Engineer: The target is a Roadblock/LAMTOR2 domain-containing protein from unclassified Euryarchaeota.

Target sequence: MAEYLAIEEILDEIRSVPSVYEATVVSRSGMHIAGDAPRGVHLETFVAMSAILLGAAETATAELKDKLLHVSIDLTRSKMVLVSAGSRALLVVTASNEIGTQELAEKTKVFAAKIAEKI

Starting nanobody, numbered sequentially along the chain: QVQLVESGGGSVQAGGSLRLSCAASGRTSSIKAIAWFRQAPGKERENVAVITYKDNTGYYAESVKGRFTISRDNAKNTVYLQMNSLKPEDTAVYYCAARTAVYYNSNRRRLYDYWGQGTQVTVSS

Computed backbone of the complex, before any changes:
Amino acid sequence: MAEYLAIEEILDEIRSVPSVYEATVVSRSGMHIAGDAPRGVHLETFVAMSAILLGAAETATAELKDKLLHVSIDLTRSKMVLVSAGSRALLVVTASNEIGTQELAEKTKVFAAKIAEKI
Amino acid sequence: QVQLVESGGGSVQAGGSLRLSCAASGRTSSIKAIAWFRQAPGKERENVAVITYKDNTGYYAESVKGRFTISRDNAKNTVYLQMNSLKPEDTAVYYCAARTAVYYNSNRRRLYDYWGQGTQVTVSS
Repeated sequence: MAEYLAIEEILDEIRSVPSVYEATVVSRSGMHIAGDAPRGVHLETFVAMSAILLGAAETATAELKDKLLHVSIDLTRSKMVLVSAGSRALLVVTASNEIGTQELAEKTKVFAAKIAEKI
Repeated sequence: QVQLVESGGGSVQAGGSLRLSCAASGRTSSIKAIAWFRQAPGKERENVAVITYKDNTGYYAESVKGRFTISRDNAKNTVYLQMNSLKPEDTAVYYCAARTAVYYNSNRRRLYDYWGQGTQVTVSS
């Protein structure tokens, strides 16, 4: 319970970034930990598919002898970034296109590291 | 309950300045952040600035960075938006909104629970 409240405080910081729409903390098993899914999607499907997306990227790049930084997804009016939050979780952030992908990814990585410390 | 009242809107020529105020009353100890949003005719409402009550840190949309400053006077329970170097595209109705300590669940809730009535800002060329 204390960890959940600490994670919600971190999510409040992410939500204060003006371009950010939603932020979701997802377990590596595809379960919801904290935060909201984007409007109009089913939470359980969104979190399950997000975990699969990041895991697939990690698996696909595992033999490259390089470090996966993030996965980004460009949509017509928004973007998403998925970042590892340690060995047990990931952070998914949806934002408007007004924030650049590099800036969003860098901010998401900082918040994901904070979340990893609380899990 | 939180009530928010905006003031300070008006008309100004391009390059000018305005200062908006958002006076909060009621259960103000529950406020986590105050945001300024704006909505121009025919456009989606957009979040332009946020101030967090934890540490009074200001966050800004890229379109207003360097021109707008959000600040807070705790003694008066008032948040300000100082708007400098105004442009015609800043013309909009400006709203302040409060984020409170809300527990989110699978049912979607608005991130900002309380809203003012809005104040018109008009910037002419």

Analyst: All structures and binding outcomes here are computed predictions, and none is an experimental measurement.

Engineer: The first step is S106E, at a CDR3 serine with no steady target contact. Does it give better predicted affinity than the starting sequence?

Analyst: No, about equal. The glutamate finds no lasting partner either, which probably explains the indifference. The starting design remains the parent sequence, the one each replacement is made in and compared with.

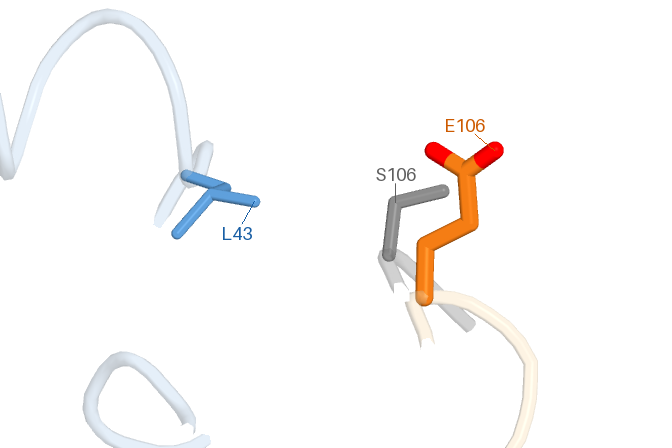
S106E near target Leu43, with the old side chain gray, the new one orange and target residues blue. Each close-up shows one of several predicted models, with close polar atoms joined by dashes; the text goes by what most predictions agree on, which may be fewer bonds.

Engineer: Tyr59 in CDR2 rests against target Ser16, Val17 and Pro18, where a helix runs into a loop. Is Y59H a predicted upgrade for binding?

Analyst: No, it's a downgrade, with no reliably placed complex. Histidine is smaller and more polar, and may cover this patch less well. Tyr59 stays.

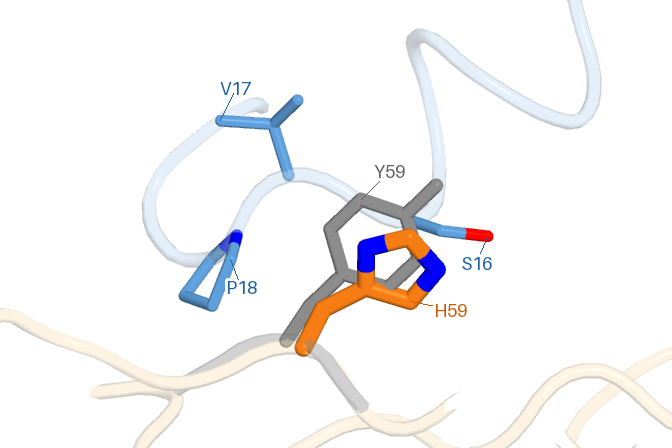
Y59H with target Ser16, Val17 and Pro18.

Engineer: CDR3's Asn105 only grazes target Asp36. Would N105F be expected to bind less well than the parent sequence?

Analyst: No, comparable binding is expected. The ring makes no steady contact, so it apparently has nothing to bury against. We keep Asn105.

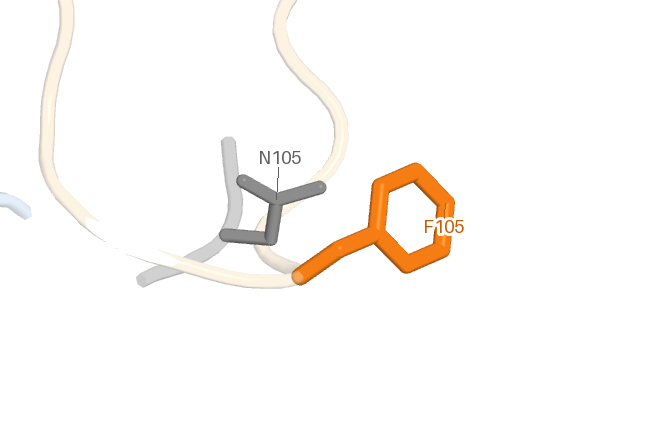
N105F, with no target residue close enough to draw.

Engineer: Back at Tyr59, on the target's Ser16 to Pro18 stretch, does Y59I improve predicted affinity?

Analyst: No, affinity is predicted to be poorer, and the binding mode becomes uncertain. Isoleucine is hydrophobic, but its short, branched shape probably cannot stand in for a flat ring.

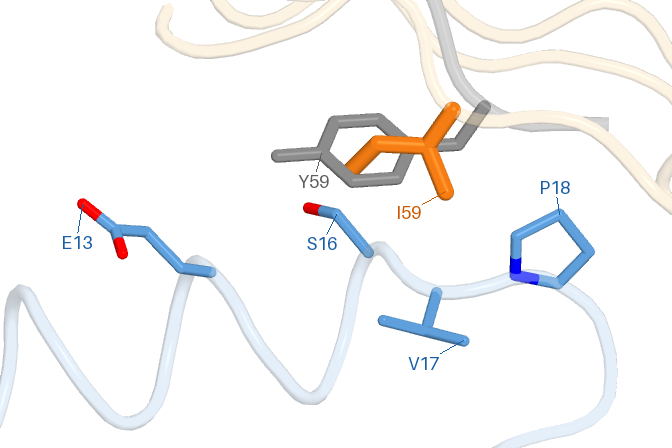
Y59I with target Glu13, Ser16, Val17 and Pro18.

Engineer: Arg99 in CDR3 forms a salt bridge with target Asp12 and hydrogen bonds to that residue's backbone and to Ser16. Is R99N an upgrade?

Analyst: No, it's a predicted downgrade, without a dependable pose. Asparagine can hydrogen bond, but likely lacks the reach and charge to engage this helix.

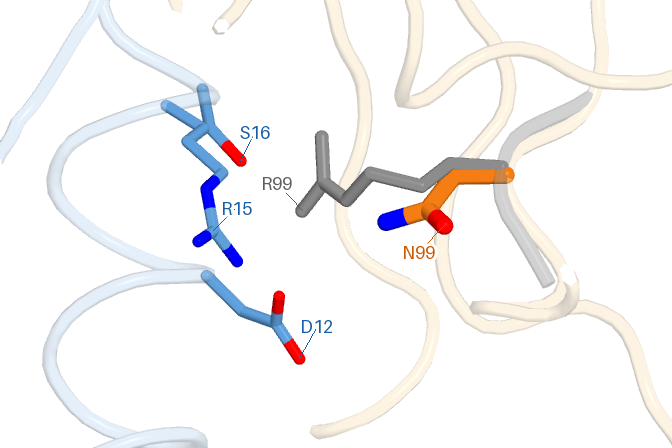
R99N laid onto the parent's pose, with target Asp12, Arg15 and Ser16.

Engineer: Is weaker binding predicted for Y59L, again replacing the ring that lies on target Ser16, Val17 and Pro18?

Analyst: Yes, weaker binding is predicted, and the docking is uncertain. Taken with histidine and isoleucine, this suggests that neither a small ring nor hydrophobicity alone can replace tyrosine.

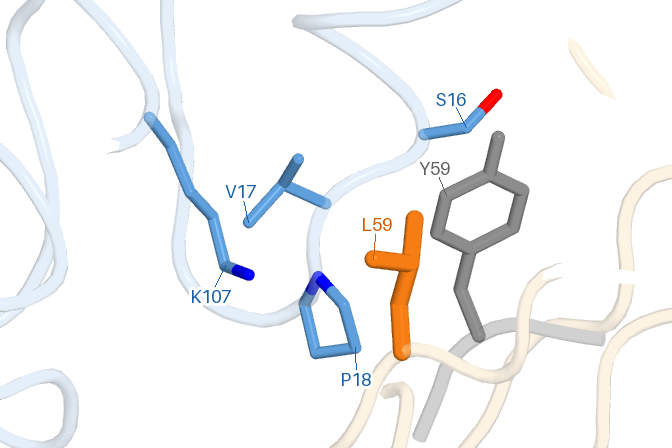
Y59L with target Ser16, Val17, Pro18 and Lys107.

Engineer: CDR3's Arg108 sits close to a like charge, target Arg39. Does R108E give better predicted affinity?

Analyst: No, poorer, and no trustworthy pose emerges. The parent's contacts don't explain that, since reversing the charge should relieve repulsion. Target Glu22 is also nearby and might disfavor an acid. Arg108 stays.

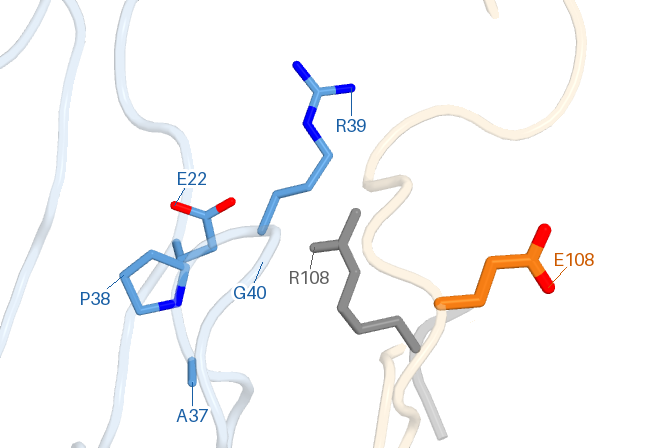
R108E with target Glu22, Pro38 and Arg39.

Engineer: Leu111 in CDR3 leans on target Arg15. Is L111D an upgrade over the parent sequence?

Analyst: No, it's a predicted downgrade, with no settled placement. Aspartate could in principle pair with arginine, but nonpolar contact with that long side chain may matter more here.

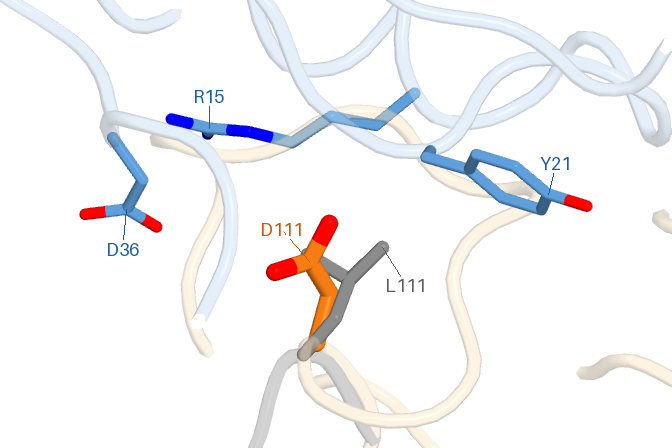
L111D laid onto the parent's pose, with target Arg15, Tyr21 and Asp36.

Engineer: Would R99Y be expected to bind less well, replacing the arginine that bonds to target Asp12 and Ser16?

Analyst: Yes, weaker binding is expected, and the pose is unreliable. Tyrosine offers size and a hydroxyl but cannot form the salt bridge, which may be the essential part.

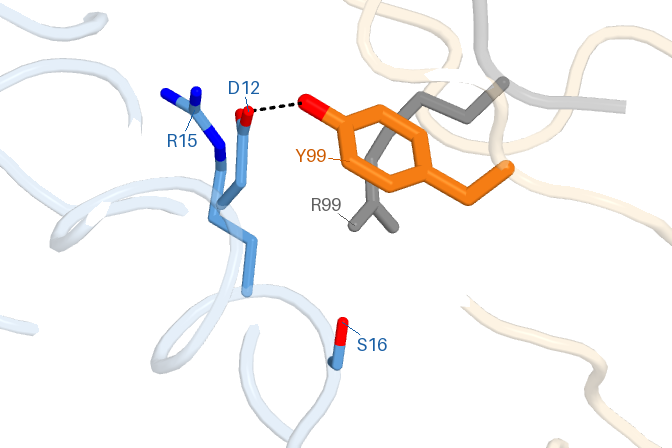
R99Y with target Asp12, Arg15 and Ser16.

Engineer: And R99V, at that same partner of target Asp12 and Ser16: does it give better predicted affinity?

Analyst: No, poorer, again without a convincing complex. Valine's side chain has no charge or hydrogen-bond donor, so it presumably leaves both target residues unpartnered. We keep Arg99.

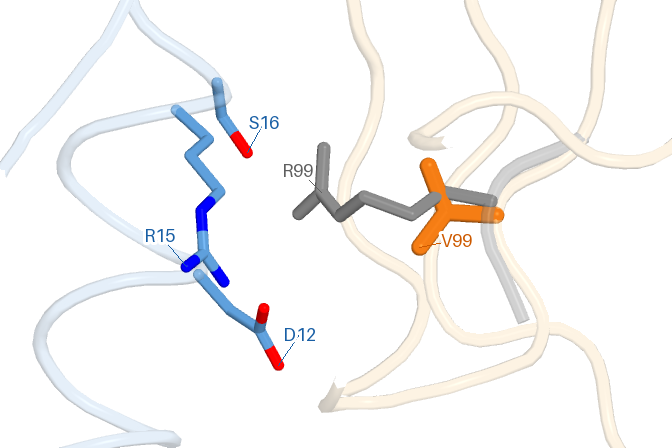
R99V laid onto the parent's pose, with target Asp12, Arg15 and Ser16.

Engineer: Is N105K an upgrade, at the binder asparagine that brushes target Asp36?

Analyst: No, it's predicted to be a sideways move. Lysine also just brushes Asp36, with no salt bridge, so the position seems peripheral. The parent sequence is unchanged.

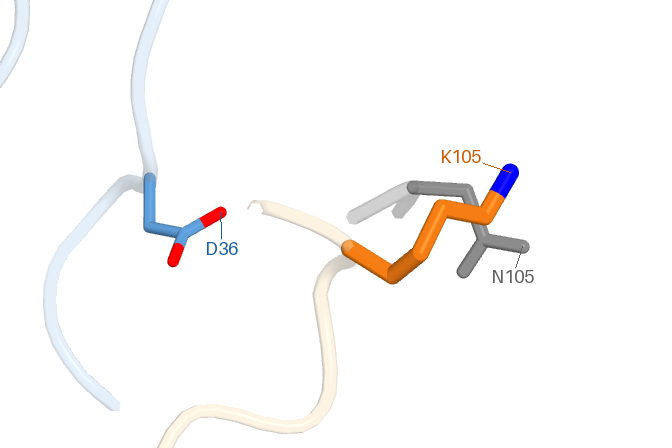
N105K with target Asp36, the old binder laid onto the new pose.

Engineer: Asp55 in CDR2 has no steady target contact. Would D55Y be expected to bind less well?

Analyst: No; better binding is expected. Tyr55 lies against target Glu13 and the pose shifts, so that binder Thr52 and Tyr59 now hydrogen bond to Glu13, with Thr52 also packing against it. Removing a negative charge near this acidic helix and adding a ring may both help. This variant becomes the parent sequence.

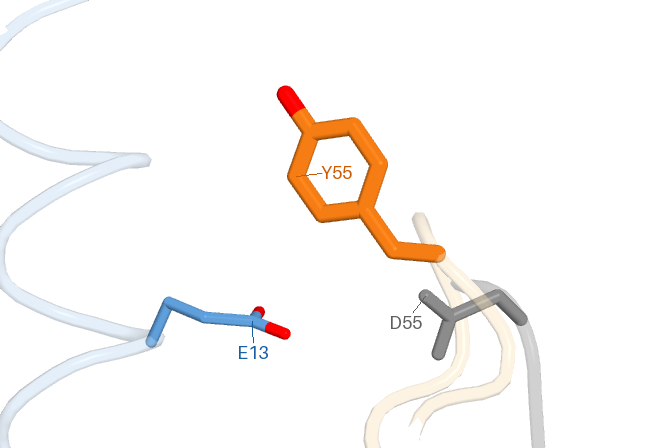
D55Y with target Glu13.

Engineer: In this parent, CDR2's Lys54 packs against target Glu9 and forms a salt bridge with it. Does K54I give better predicted affinity?

Analyst: No, about equal. Isoleucine keeps the packing without the salt bridge, and binder Arg99 loses its hydrogen bond to the target Asp12 backbone. The Glu9 charge pair seems dispensable, perhaps because water competes for it. Lys54 stays.

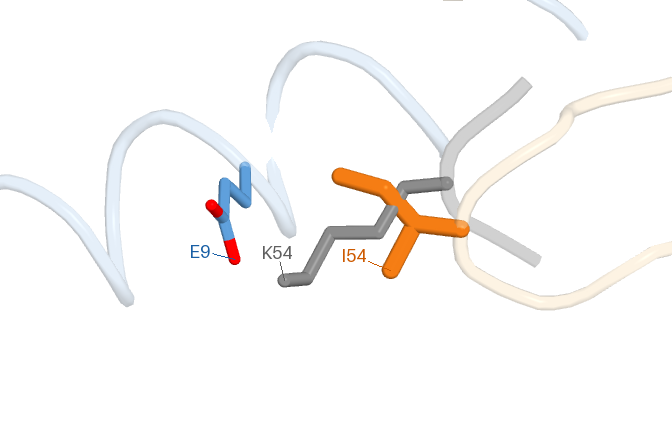
K54I with target Glu9.

Engineer: Thr52 in CDR2 both touches and hydrogen bonds to target Glu13. Is T52N an upgrade?

Analyst: No, it's a large predicted downgrade, and the pose is no longer credible. Asparagine is polar too, but its longer side chain may not fit where threonine's hydroxyl and methyl do.

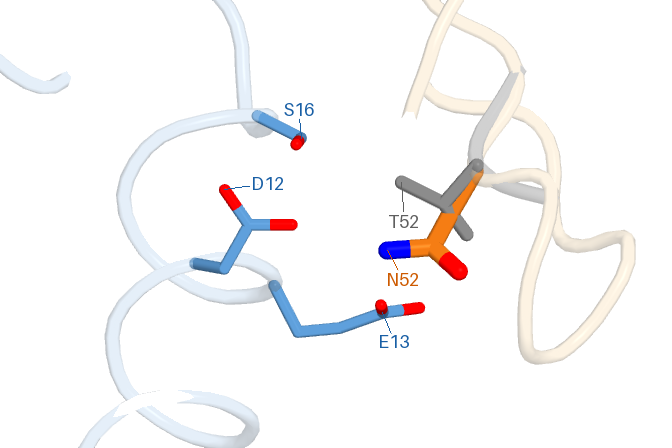
T52N laid onto the parent's pose, with target Asp12, Glu13 and Ser16.

Engineer: CDR3's Arg110 makes no lasting target contact. Is weaker binding predicted for R110I?

Analyst: No; better binding is predicted. Ile110 settles against target Arg15, and the pose shifts again. Binder Val102 now meets Arg15 too, while binder Arg108 reaches target Tyr21 and binder Tyr59 reaches target Phe111.

Like-charge pairings disappear between binder Glu46 and target Glu98, and between binder Arg109 and target Arg39, though binder Arg99 loses its backbone hydrogen bond to target Asp12. A nonpolar neighbor probably suits Arg15 better than another positive charge does. The parent sequence now carries D55Y+R110I.

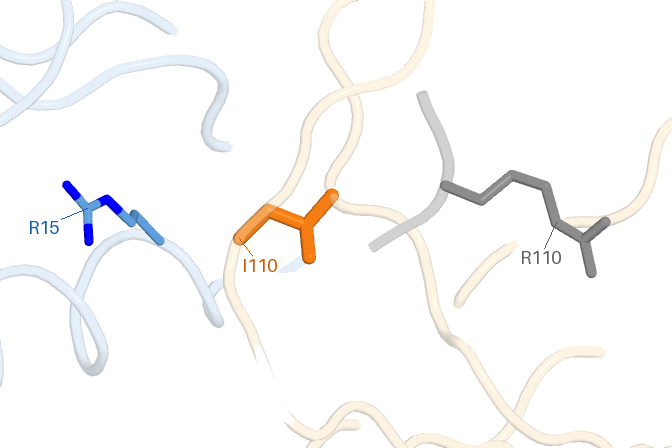
R110I with target Arg15, the old binder laid onto the new pose.

Engineer: Binder Arg108 now lies against Tyr21 and forms a salt bridge with Glu22, both on a target strand. Does R108G give better predicted affinity?

Analyst: No, poorer. Glycine only skims target Tyr21, Glu22 and Arg39. The lost packing and salt bridge are the likely cost, though added loop flexibility could contribute. We keep Arg108.

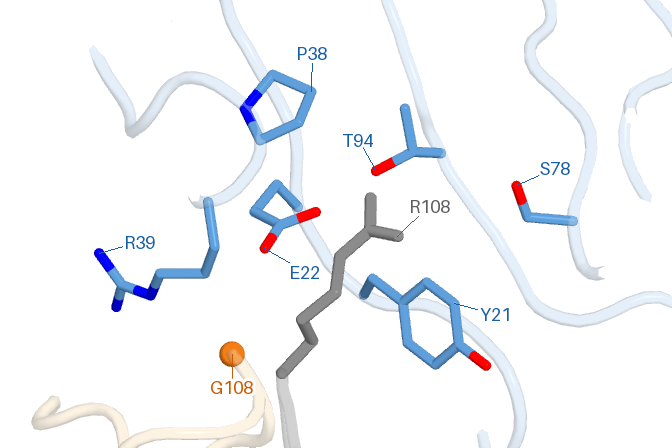
R108G with target Tyr21, Glu22, Pro38 and Arg39.

Engineer: Binder Arg99 still has its salt bridge to target Asp12 and its hydrogen bond to Ser16. Is R99N an upgrade in this parent sequence?

Analyst: No, it's a large predicted downgrade, with no reliable pose. The contacts gained elsewhere apparently cannot make up for losing this arginine.

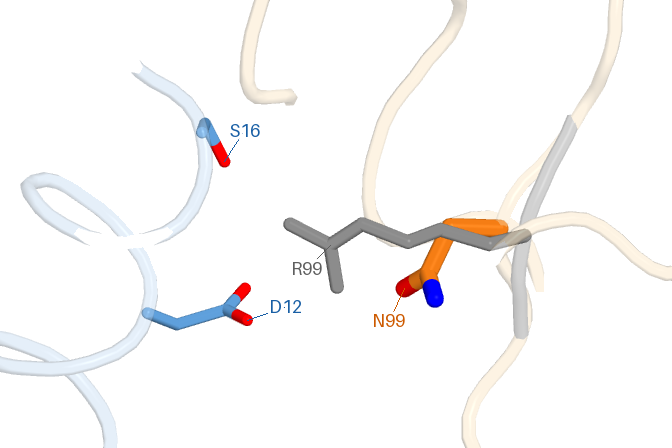
R99N laid onto the parent's pose, with target Asp12 and Ser16.

Engineer: Which design comes out best overall?

Analyst: D55Y+R110I. It is predicted to bind far better than the starting nanobody, with moderate confidence in the modelled interface.

Its sequence: QVQLVESGGGSVQAGGSLRLSCAASGRTSSIKAIAWFRQAPGKERENVAVITYKYNTGYYAESVKGRFTISRDNAKNTVYLQMNSLKPEDTAVYYCAARTAVYYNSNRRILYDYWGQGTQVTVSS

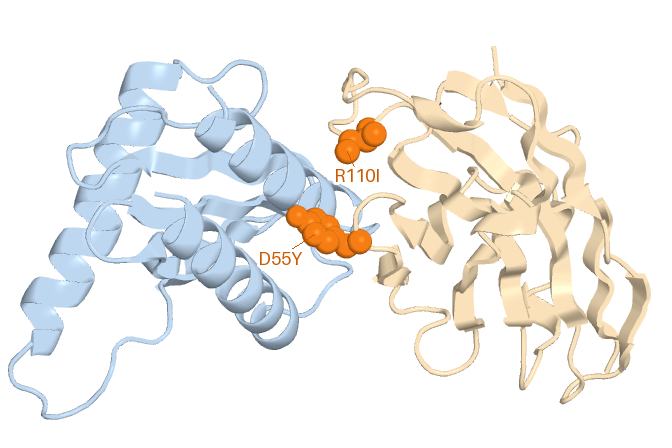
The final complex, with the target pale blue, the binder pale orange and the side chains changed by D55Y+R110I as orange spheres.

Engineer: What does this target want from a binder?

Analyst: The predictions favor gripping the target helix around Asp12, Glu13, Arg15 and Ser16, along with the following loop and strand. On the binder, that means a long, positive Arg99 for Asp12 and Ser16, a compact Thr52 and an aromatic Tyr55 for Glu13, and Tyr59 to hydrogen bond to Glu13 while covering Ser16, Val17 and Phe111. They also favor nonpolar Ile110 against target Arg15, and Arg108 for target Tyr21 and Glu22.

They disfavor uncharged residues at binder position 99, smaller side chains at 59, asparagine at 52, glycine or glutamate at 108, and aspartate at 111. Positions 54, 105 and 106 tolerate the replacements tried but gain nothing. Both predicted gains come from giving a charged residue with no steady contact an uncharged side chain that packs against the target helix.